# Fitting an antibody to a charged helical surface

Charged side chains give up favorable contact with water when a binder covers them, so they usually need partners in return. This site, on an Lrp/AsnC family transcriptional regulator from Paracoccaceae, mixes acids and arginines with alanines and leucines, and an antibody Fv must accommodate them all. Every structure and binding outcome here is a computer prediction, not a measurement.

Target: MQKLEAAGVIDRRVAIVPPERIGLGLTVFVEIVAADHSQDWRDAFAALVAEYREIVEVHRMAGEVDYLLKVVVEDTAAYDSFYLDFTRRLPCRNVTSKFSMERIKATTALPIDTTEP

Starting design: VH: EVQLQESGPSLVKPSQTLSLTCSVTGDSITDDVWSWIRKFPGNKLEYMGYIQFRGETNYHPSLKSRISITRDTSKNQYYLQLNSVTTEDTATYYCARLRYDYWGQGTSVTVSS VL: DIVLTQSPATLSVTPGDSVSLSCRASQSVLSFLHWYQQKSHESPRLLIKYASESASGIPSRFSGSGSGTDFTLSINSVETEDFGMYFCQQTARINPTFGGGTKLEIK

The two are predicted to dock like this:
């Protein structure tokens, strides 16, 4: 592992912990349609997402949804607080909350071929 | 209650490195985003940079070549290093949580021969 | 960088007066504009966040308004403890900036 890190093959090491084991029992995928496509809006969005530790992933999407957030919180009350705070601070044309009911598969292992040719 | 306290030298010679410590109590430094701000003579406030949840940093471009912000999670402290200081770096230095709802009391630093 | 221009630079008032402090941004900051008070020998104290939301424990005589580029901090019936410096700050960019401040002083 140390040689792979020194060569830049491994970016970092983390422990994989189920969120519910540490009091984070709810995952919500949040779809955002931006209020406009101005640089001002994009800059505000970038600054705002940096303020929330609950937001663990942010993806810019192709299609009618502009951004997808992965939000991890304790419960629905915590999500509601996050949602109200976030949507008050950043104007969005639409925000759709999609609650994860069951985590069927989650892995950080990349599908790479480790067998020698 | 979150509390922040700056510590470090009050006098630094030009061309040397300014090193400051922020001690945080009442919150874990891995749970929030922690910044350094300075106030120049004449009451001008300047954001310098921050360190966030997983140790990533953001630095103001004007300082990027000579600033470093690091942390020690076991001591619940984060640090400012500013290289190659000049008299223009004379200021009161503050640590603050990124939302700026909690500030340290500030430490006055003079850069002088 | 977004420049925040505060006016007036100094405002001399008698306790009991009502005042308004201006902050103008060089580009839109939406509602990502915050107000701080700093008294002599103290750290900045957050008064208003996100243009109009009062910070915890802030007296109701302080209020904020505005969006985009033009913002106002209002102090209704100034009290003797209110004298000091007032700064606006934008967080609409990854690099926040502060205004030059308004000094509120006794007439």
């Amino acid at each position: 592992m140390q040689k792979l890190e020194a060569a830049g093959v491994i970016d970092r090491r983390v422990a994989i912990v189920p969120p519910e084991r540490i009091g984070l029992g709810l995952t919500v995928f949040v779809e955002i349609v931006a209020a406009d496509h101005s640089q001002d809006w994009r800059d505000a969005f970038a600054a705002l997402v940096a303020e929330y530790r609950e937001i663990v992933e942010v993806h810019r999407m192709a299609g009618e949804v502009d951004y997808l957030l992965k939000v991890v919180v304790e419960d629905t009350a915590a999500y509601d607080s996050f949602y109200l705070d976030f949507t008050r601070r950043l104007p969005c044309r639409n925000v759709t909350s999609k609650f994860s009911m069951e985590r069927i598969k989650a892995t950080t292992a990349l599908p790479i071929d480790t067998t020698e040719p | 209650e979150v509390q922040l306290q700056e510590s470090g030298p009050s006098l630094v010679k030009p061309s040397q490195t300014l090193s400051l410590t922020c001690s945080v109590t009442g919150d874990s430094i891995t749970d929030d985003v922690w910044s350094w701000i300075r106030k120049f003579p004449g009451n001008k406030l300047e954001y310098m940079g921050y360190i966030q949840f997983r140790g990533e940093t953001n630095y103001h471009p004007s300082l990027k070549s000579r600033i470093s912000i690091t942390r020690d999670t076991s001591k619940n402290q984060y640090y400012l290093q500013l290289n190659s200081v000049t008299t223009e770096d004379t200021a009161t230095y503050y640590c603050a949580r990124l939302r700026y709802d909690y500030w340290g009391q500030g430490t006055s630093v003079t850069v002088s021969s | 960088d977004i420049v925040l221009t505060q006016s007036p630079a100094t405002l001399s008032v008698t306790p009991g007066d009502s005042v308004s402090l201006s902050c103008r941004a060089s580009q839109s900051v939406l509602s990502f504009l915050h107000w701080y008070q700093q008294k002599s020998h103290e750290s900045p104290r957050l008064l208003i966040k996100y243009a109009s939301e009062s910070a915890s424990g802030i007296p109701s005589r302080f209020s904020g308004s505005g969006s985009g580029t033009d913002f106002t901090l209002s102090i209704n019936s100034v009290e003797t403890e209110d004298f000091g410096m007032y700064f606006c700050q934008q967080t609409a960019r990854i690099n926040p900036t502060f205004g030059g401040g308004t000094k509120l002083e006794i007439k």

Numbering runs sequentially along each chain. Binder residues are marked VH or VL, and each mutant is compared with the working design, the best so far.

## Around the target's E51 and A44

VH D31 forms a salt bridge with target R53, while VH R99 hydrogen-bonds to the backbone of target E51 and lies near R89. Are VH D31Y and R99N together expected to increase affinity? No, a decrease is expected. The mutant has no reliable pose, and either lost charge could be responsible.

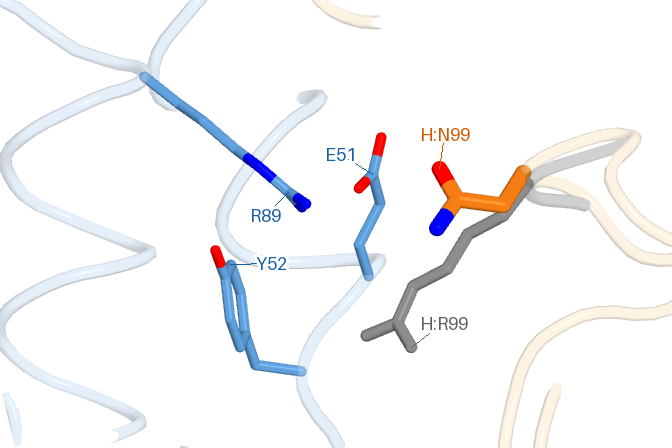
VH R99N, overlaid on the earlier pose near target E51, Y52 and R89, with the old side chain gray, the new orange and the target blue. These views use one predicted model apiece and draw its polar contacts as dashes; the description keeps to bonds found in a majority of the models.

VL A92 shares a backbone hydrogen bond with target A44. Which direction does predicted binding move with VL A92G? Sharply upward, and this becomes the working design. The bond persists, although VL Y50 loses its hydrogen bond to target R89 and VL E53 its salt bridge to R88. Glycine's small size and flexibility may let the loop settle more comfortably against the helix.

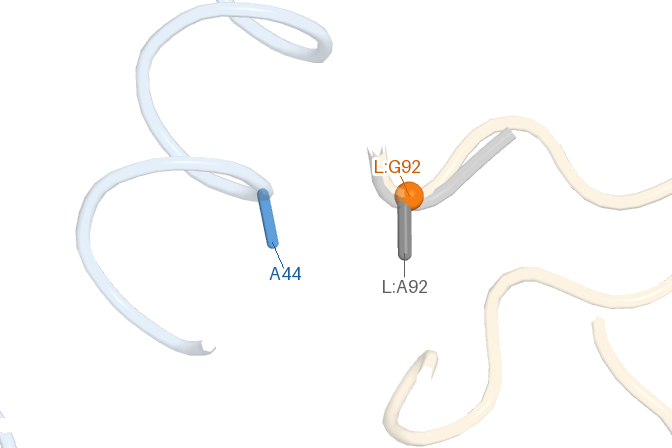
VL A92G beside target A44.

## Aromatic contacts and their neighbors

VH F53 rests against target Y52 and R53, and VL L30 grazes target D40, W41, A44 and L90. How do VH F53Y and VL L30F together shift affinity? It likely drops steeply. No dependable pose emerges. Both replacements add bulk, so crowding at either is possible.

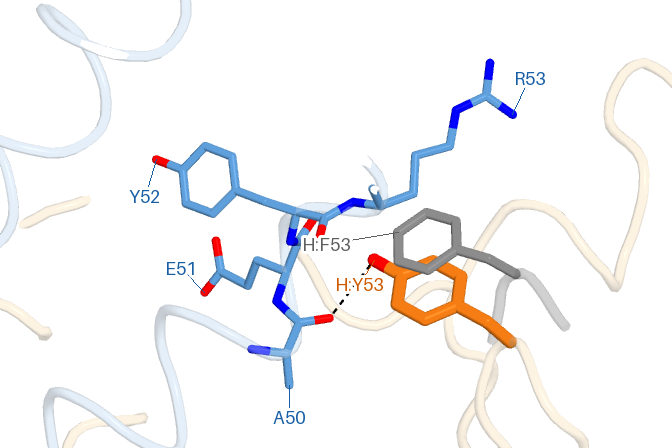
VH F53Y near target A50, E51, Y52 and R53.

VL Y50 hydrogen-bonds to target E51 and lies against R89. Imagine a mutant differing only by VL Y50N: how would its affinity compare? It is predicted to be lower. Asparagine touches and hydrogen-bonds to R89, while VL E53 switches its salt bridge from target R89 to R88. These contacts apparently cannot make up for the ring's broad surface and its reach to E51.

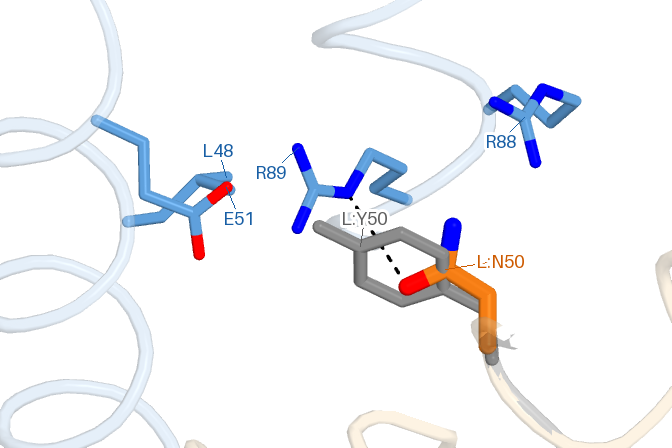
VL Y50N among target L48, E51, R88 and R89.

## The CDR3 loops

VL T91 lightly touches target A47 and E51. Does the VL T91D mutant bind less well in the model? Yes, far less well. Its pose is uncertain, but an acid beside E51 would plausibly be repelled.

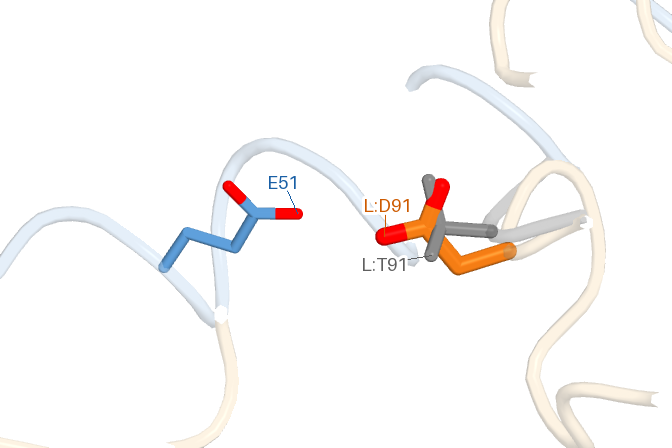
VL T91D near target E51.

In the working design, VH R99 forms a salt bridge with target E51. Is VH R99D expected to increase affinity? No, a large decrease is expected, with no trustworthy pose. The long, positive side chain is gone, and its substitute probably repels E51.

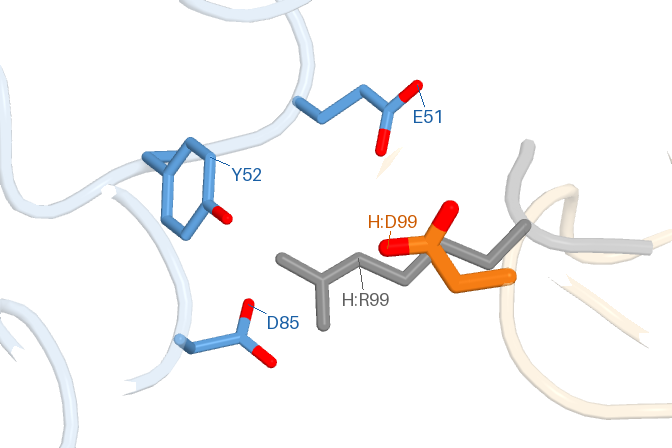
VH R99D overlaid on the earlier pose near target E51, Y52 and D85.

VL I94 brushes target A46 and A47. Which way does predicted binding move with VL I94R? Far downward. The model cannot place this mutant with confidence. The alanines offer no countercharge and perhaps little room for arginine.

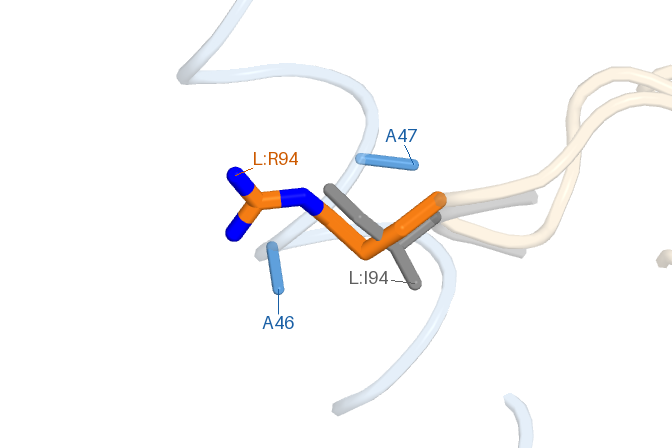
VL I94R beside target A46 and A47.

VH L98 sits against target E51. In which direction does VH L98R shift affinity? It likely rises, and the replacement is carried forward. Arginine makes only slight contact with E51, and VH R99 loses its salt bridge there. Extra positive charge near an acid may help, but the contacts do not explain the gain.

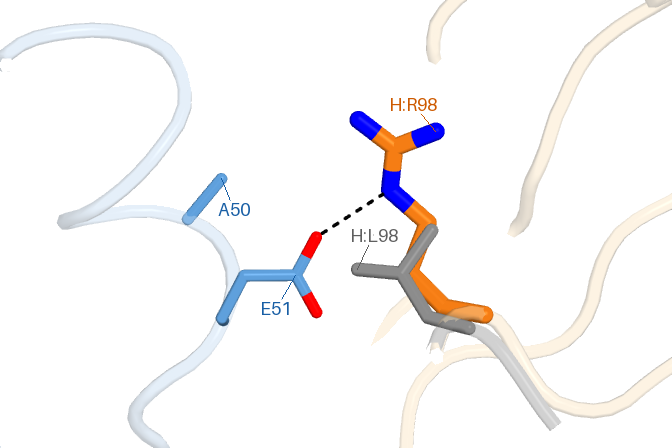
VH L98R near target A50 and E51.

## Along the target's D40 to R53 stretch

VL S28 lies against target D40. How would a mutant differing only by VL S28D compare? Its predicted affinity is much lower. Aspartate keeps the contact but puts like charges together, the probable cause. The salt bridge from VH E56 to target R12 also disappears, as does VL L30's packing on target W41.

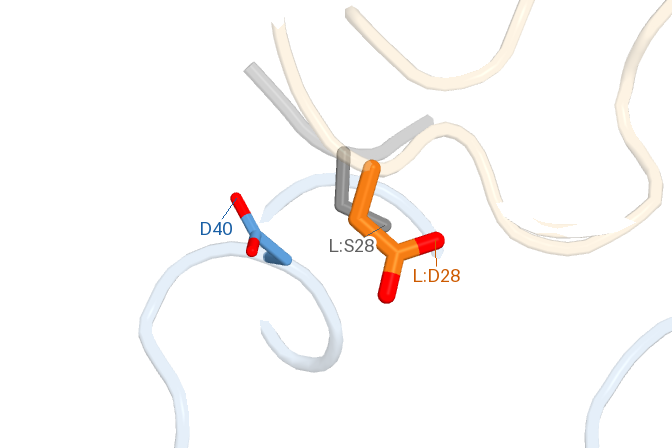
VL S28D beside target D40.

VH R99 now hydrogen-bonds to the backbone of target E51. Is the VH R99G mutant predicted to bind less well? Yes, by a wide margin, and no firm pose is found. Glycine brings no repelling charge, which suggests that arginine's own reach and bonding matter.

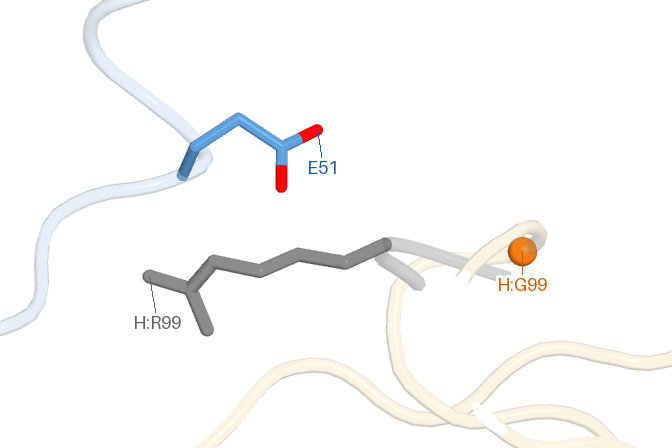
VH R99G overlaid on the earlier pose near target E51.

VL S28 contacts target D40, and VL Y50 leans on target R89. Are VL S28E and Y50I together expected to increase affinity? No, a steep fall is expected. The pose is unresolved. Another acid by D40 and another loss of the ring are both plausible causes.

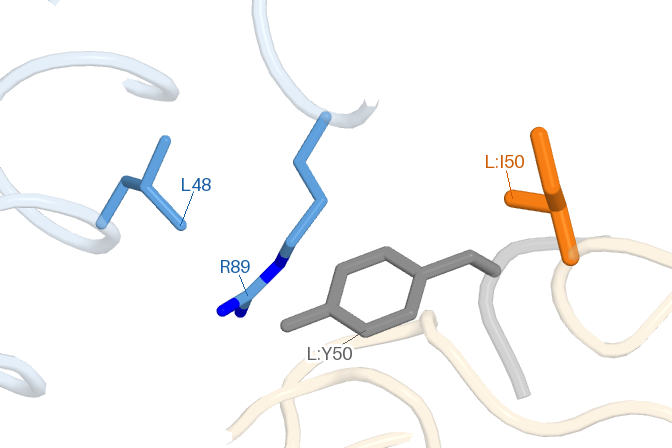
VL Y50I near target L48 and R89.

VH F53 covers target Y52 and R53, while VL S28 meets target D40. Where does predicted binding go with VH F53L and VL S28T? Sharply downward, without a credible pose. Leucine lacks a flat face and threonine adds a branch, but their effects cannot be separated.

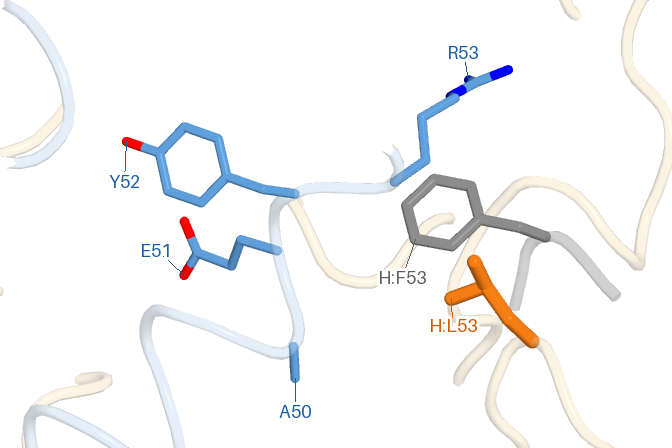
VH F53L near target A50, E51, Y52 and R53.

VL R93 forms salt bridges with target D40 and D43 and packs against D43. In which direction does VL R93I shift affinity? Neither: it is likely about unchanged, and the working design keeps arginine. Isoleucine still touches D43, while VL L30 shifts from target W41 and A44 to D40. The bridges may repay little more than the cost of shedding water.

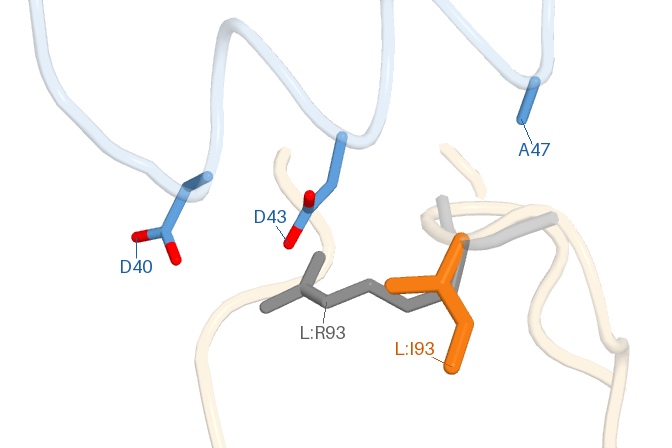
VL R93I near target D40, D43 and A47.

## VH CDR1 and CDR2

VH D32 has no stable target contact, and VH Q52 just grazes target A50. How would a mutant carrying VH D32G and Q52N compare? Its predicted affinity is higher, and both replacements are kept. Neither new residue steadily touches the target. However, VH T30 gains a backbone hydrogen bond to target R53, and VH R99 trades its bond to target E51's backbone for a salt bridge. The pair may act indirectly by reshaping the loops.

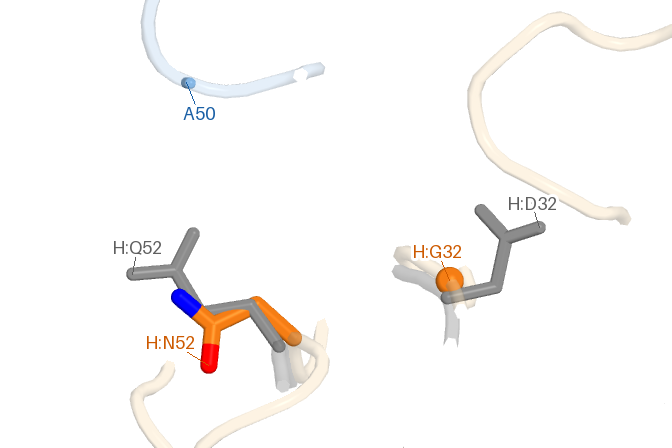
VH Q52N and D32G near target A50.

VH F53 still packs against target Y52 and R53. Does the VH F53A mutant bind less well in the model? Yes, much less well. No convincing pose remains, presumably because a methyl group cannot fill the ring's place.

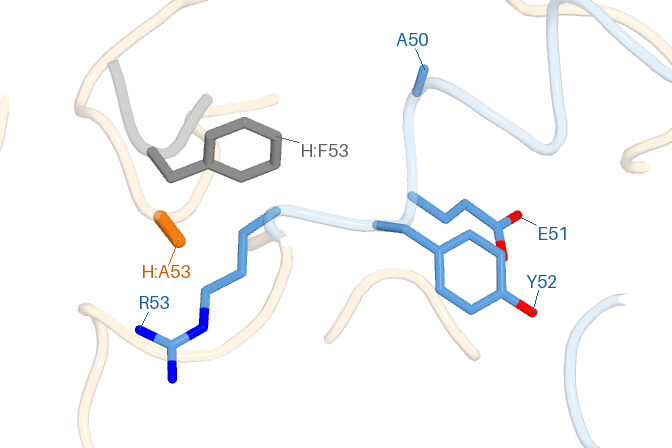
VH F53A near target A50, E51, Y52 and R53.

VH D31 pairs with target R53. Is VH D31F expected to increase affinity? No, a large decrease is expected, and the pose becomes unreliable. A ring can stack on arginine, but here that seems a poor substitute for an opposite charge.

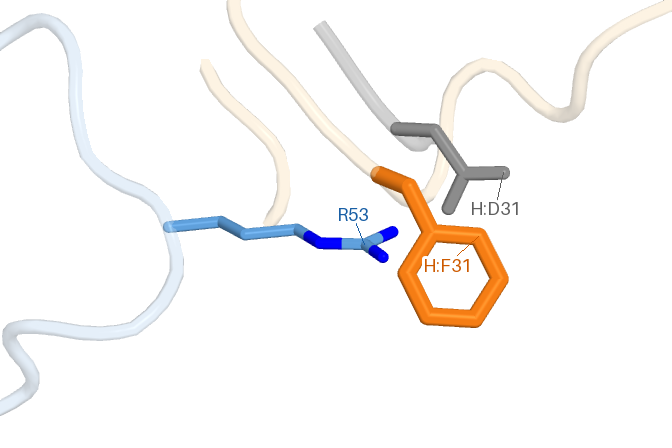
VH D31F beside target R53.

VH F53 contacts target Y52 and R53, and VL G92 bonds to the backbone of target A44. Which way does predicted binding move with VH F53Y and VL G92A? Downward. Both positions keep their contacts, but VH T30's bond to target R53, VH R99's bridge to E51 and VL L30's packing on A44 are lost. Undoing the earlier glycine replacement could account for the decline, leaving tyrosine's share unknown.

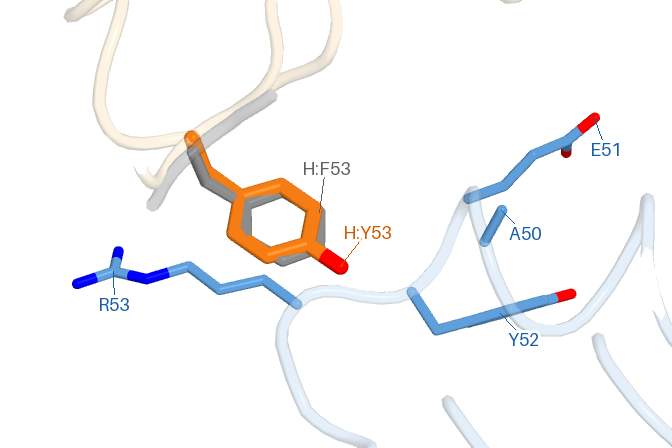
VH F53Y beside target A50, E51, Y52 and R53.

VH D31 bridges to target R53, and VH F53 rests on target R53 and Y52. How do VH D31H and F53D together shift affinity? It likely drops greatly. Histidine scarcely reaches R53, aspartate touches R53 but not Y52, and VH T30's backbone bond is lost. Moving the acid apparently cannot replace the original combination of charge and ring.

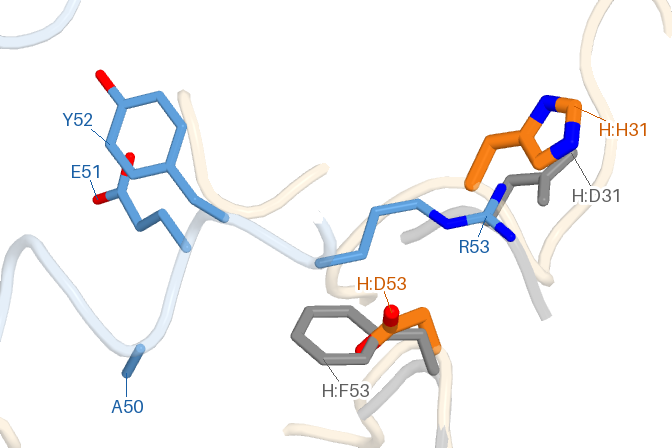
VH F53D and D31H near target A50, E51, Y52 and R53.

## What this target wants

The best design carries VL A92G and VH L98R, D32G and Q52N. It has a confidently modelled interface and is predicted to bind far better than the start.

Final design: VH: EVQLQESGPSLVKPSQTLSLTCSVTGDSITDGVWSWIRKFPGNKLEYMGYINFRGETNYHPSLKSRISITRDTSKNQYYLQLNSVTTEDTATYYCARRRYDYWGQGTSVTVSS VL: DIVLTQSPATLSVTPGDSVSLSCRASQSVLSFLHWYQQKSHESPRLLIKYASESASGIPSRFSGSGSGTDFTLSINSVETEDFGMYFCQQTGRINPTFGGGTKLEIK

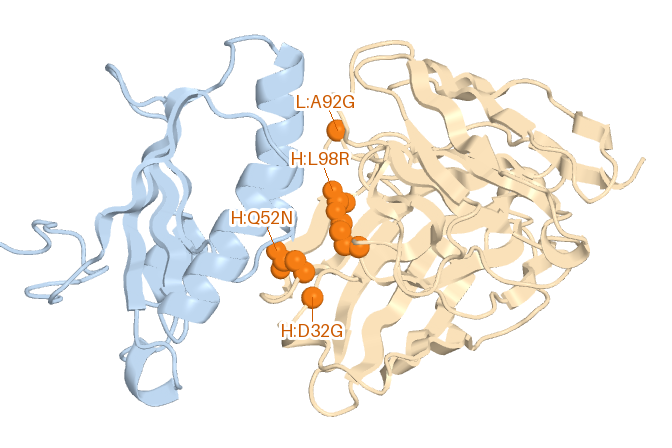
The final complex, with the target pale blue, the binder pale orange and side chains that differ from the start as orange spheres.

The predictions favor an acid at VH 31 for target R53, phenylalanine at VH 53 against target Y52 and R53, and arginine at VH 99, which ends up bridging target E51 and D85. They also favor tyrosine at VL 50 against target R89 and glycine at VL 92 by target A44. Arginine at VH 98 and the paired VH G32 and N52 seem to help indirectly.

VL L30 and F32 cover the nonpolar patch around target A44, while VH E56 and VL E53 pair with target R12 and R89, respectively, though none of these binder residues is tested alone. VL 93 accepts isoleucine about as well as arginine.

The predictions argue against acids facing target D40 or E51, arginine at VL 94 beside the target's alanines, and stripping the rings from VH 53 or VL 50.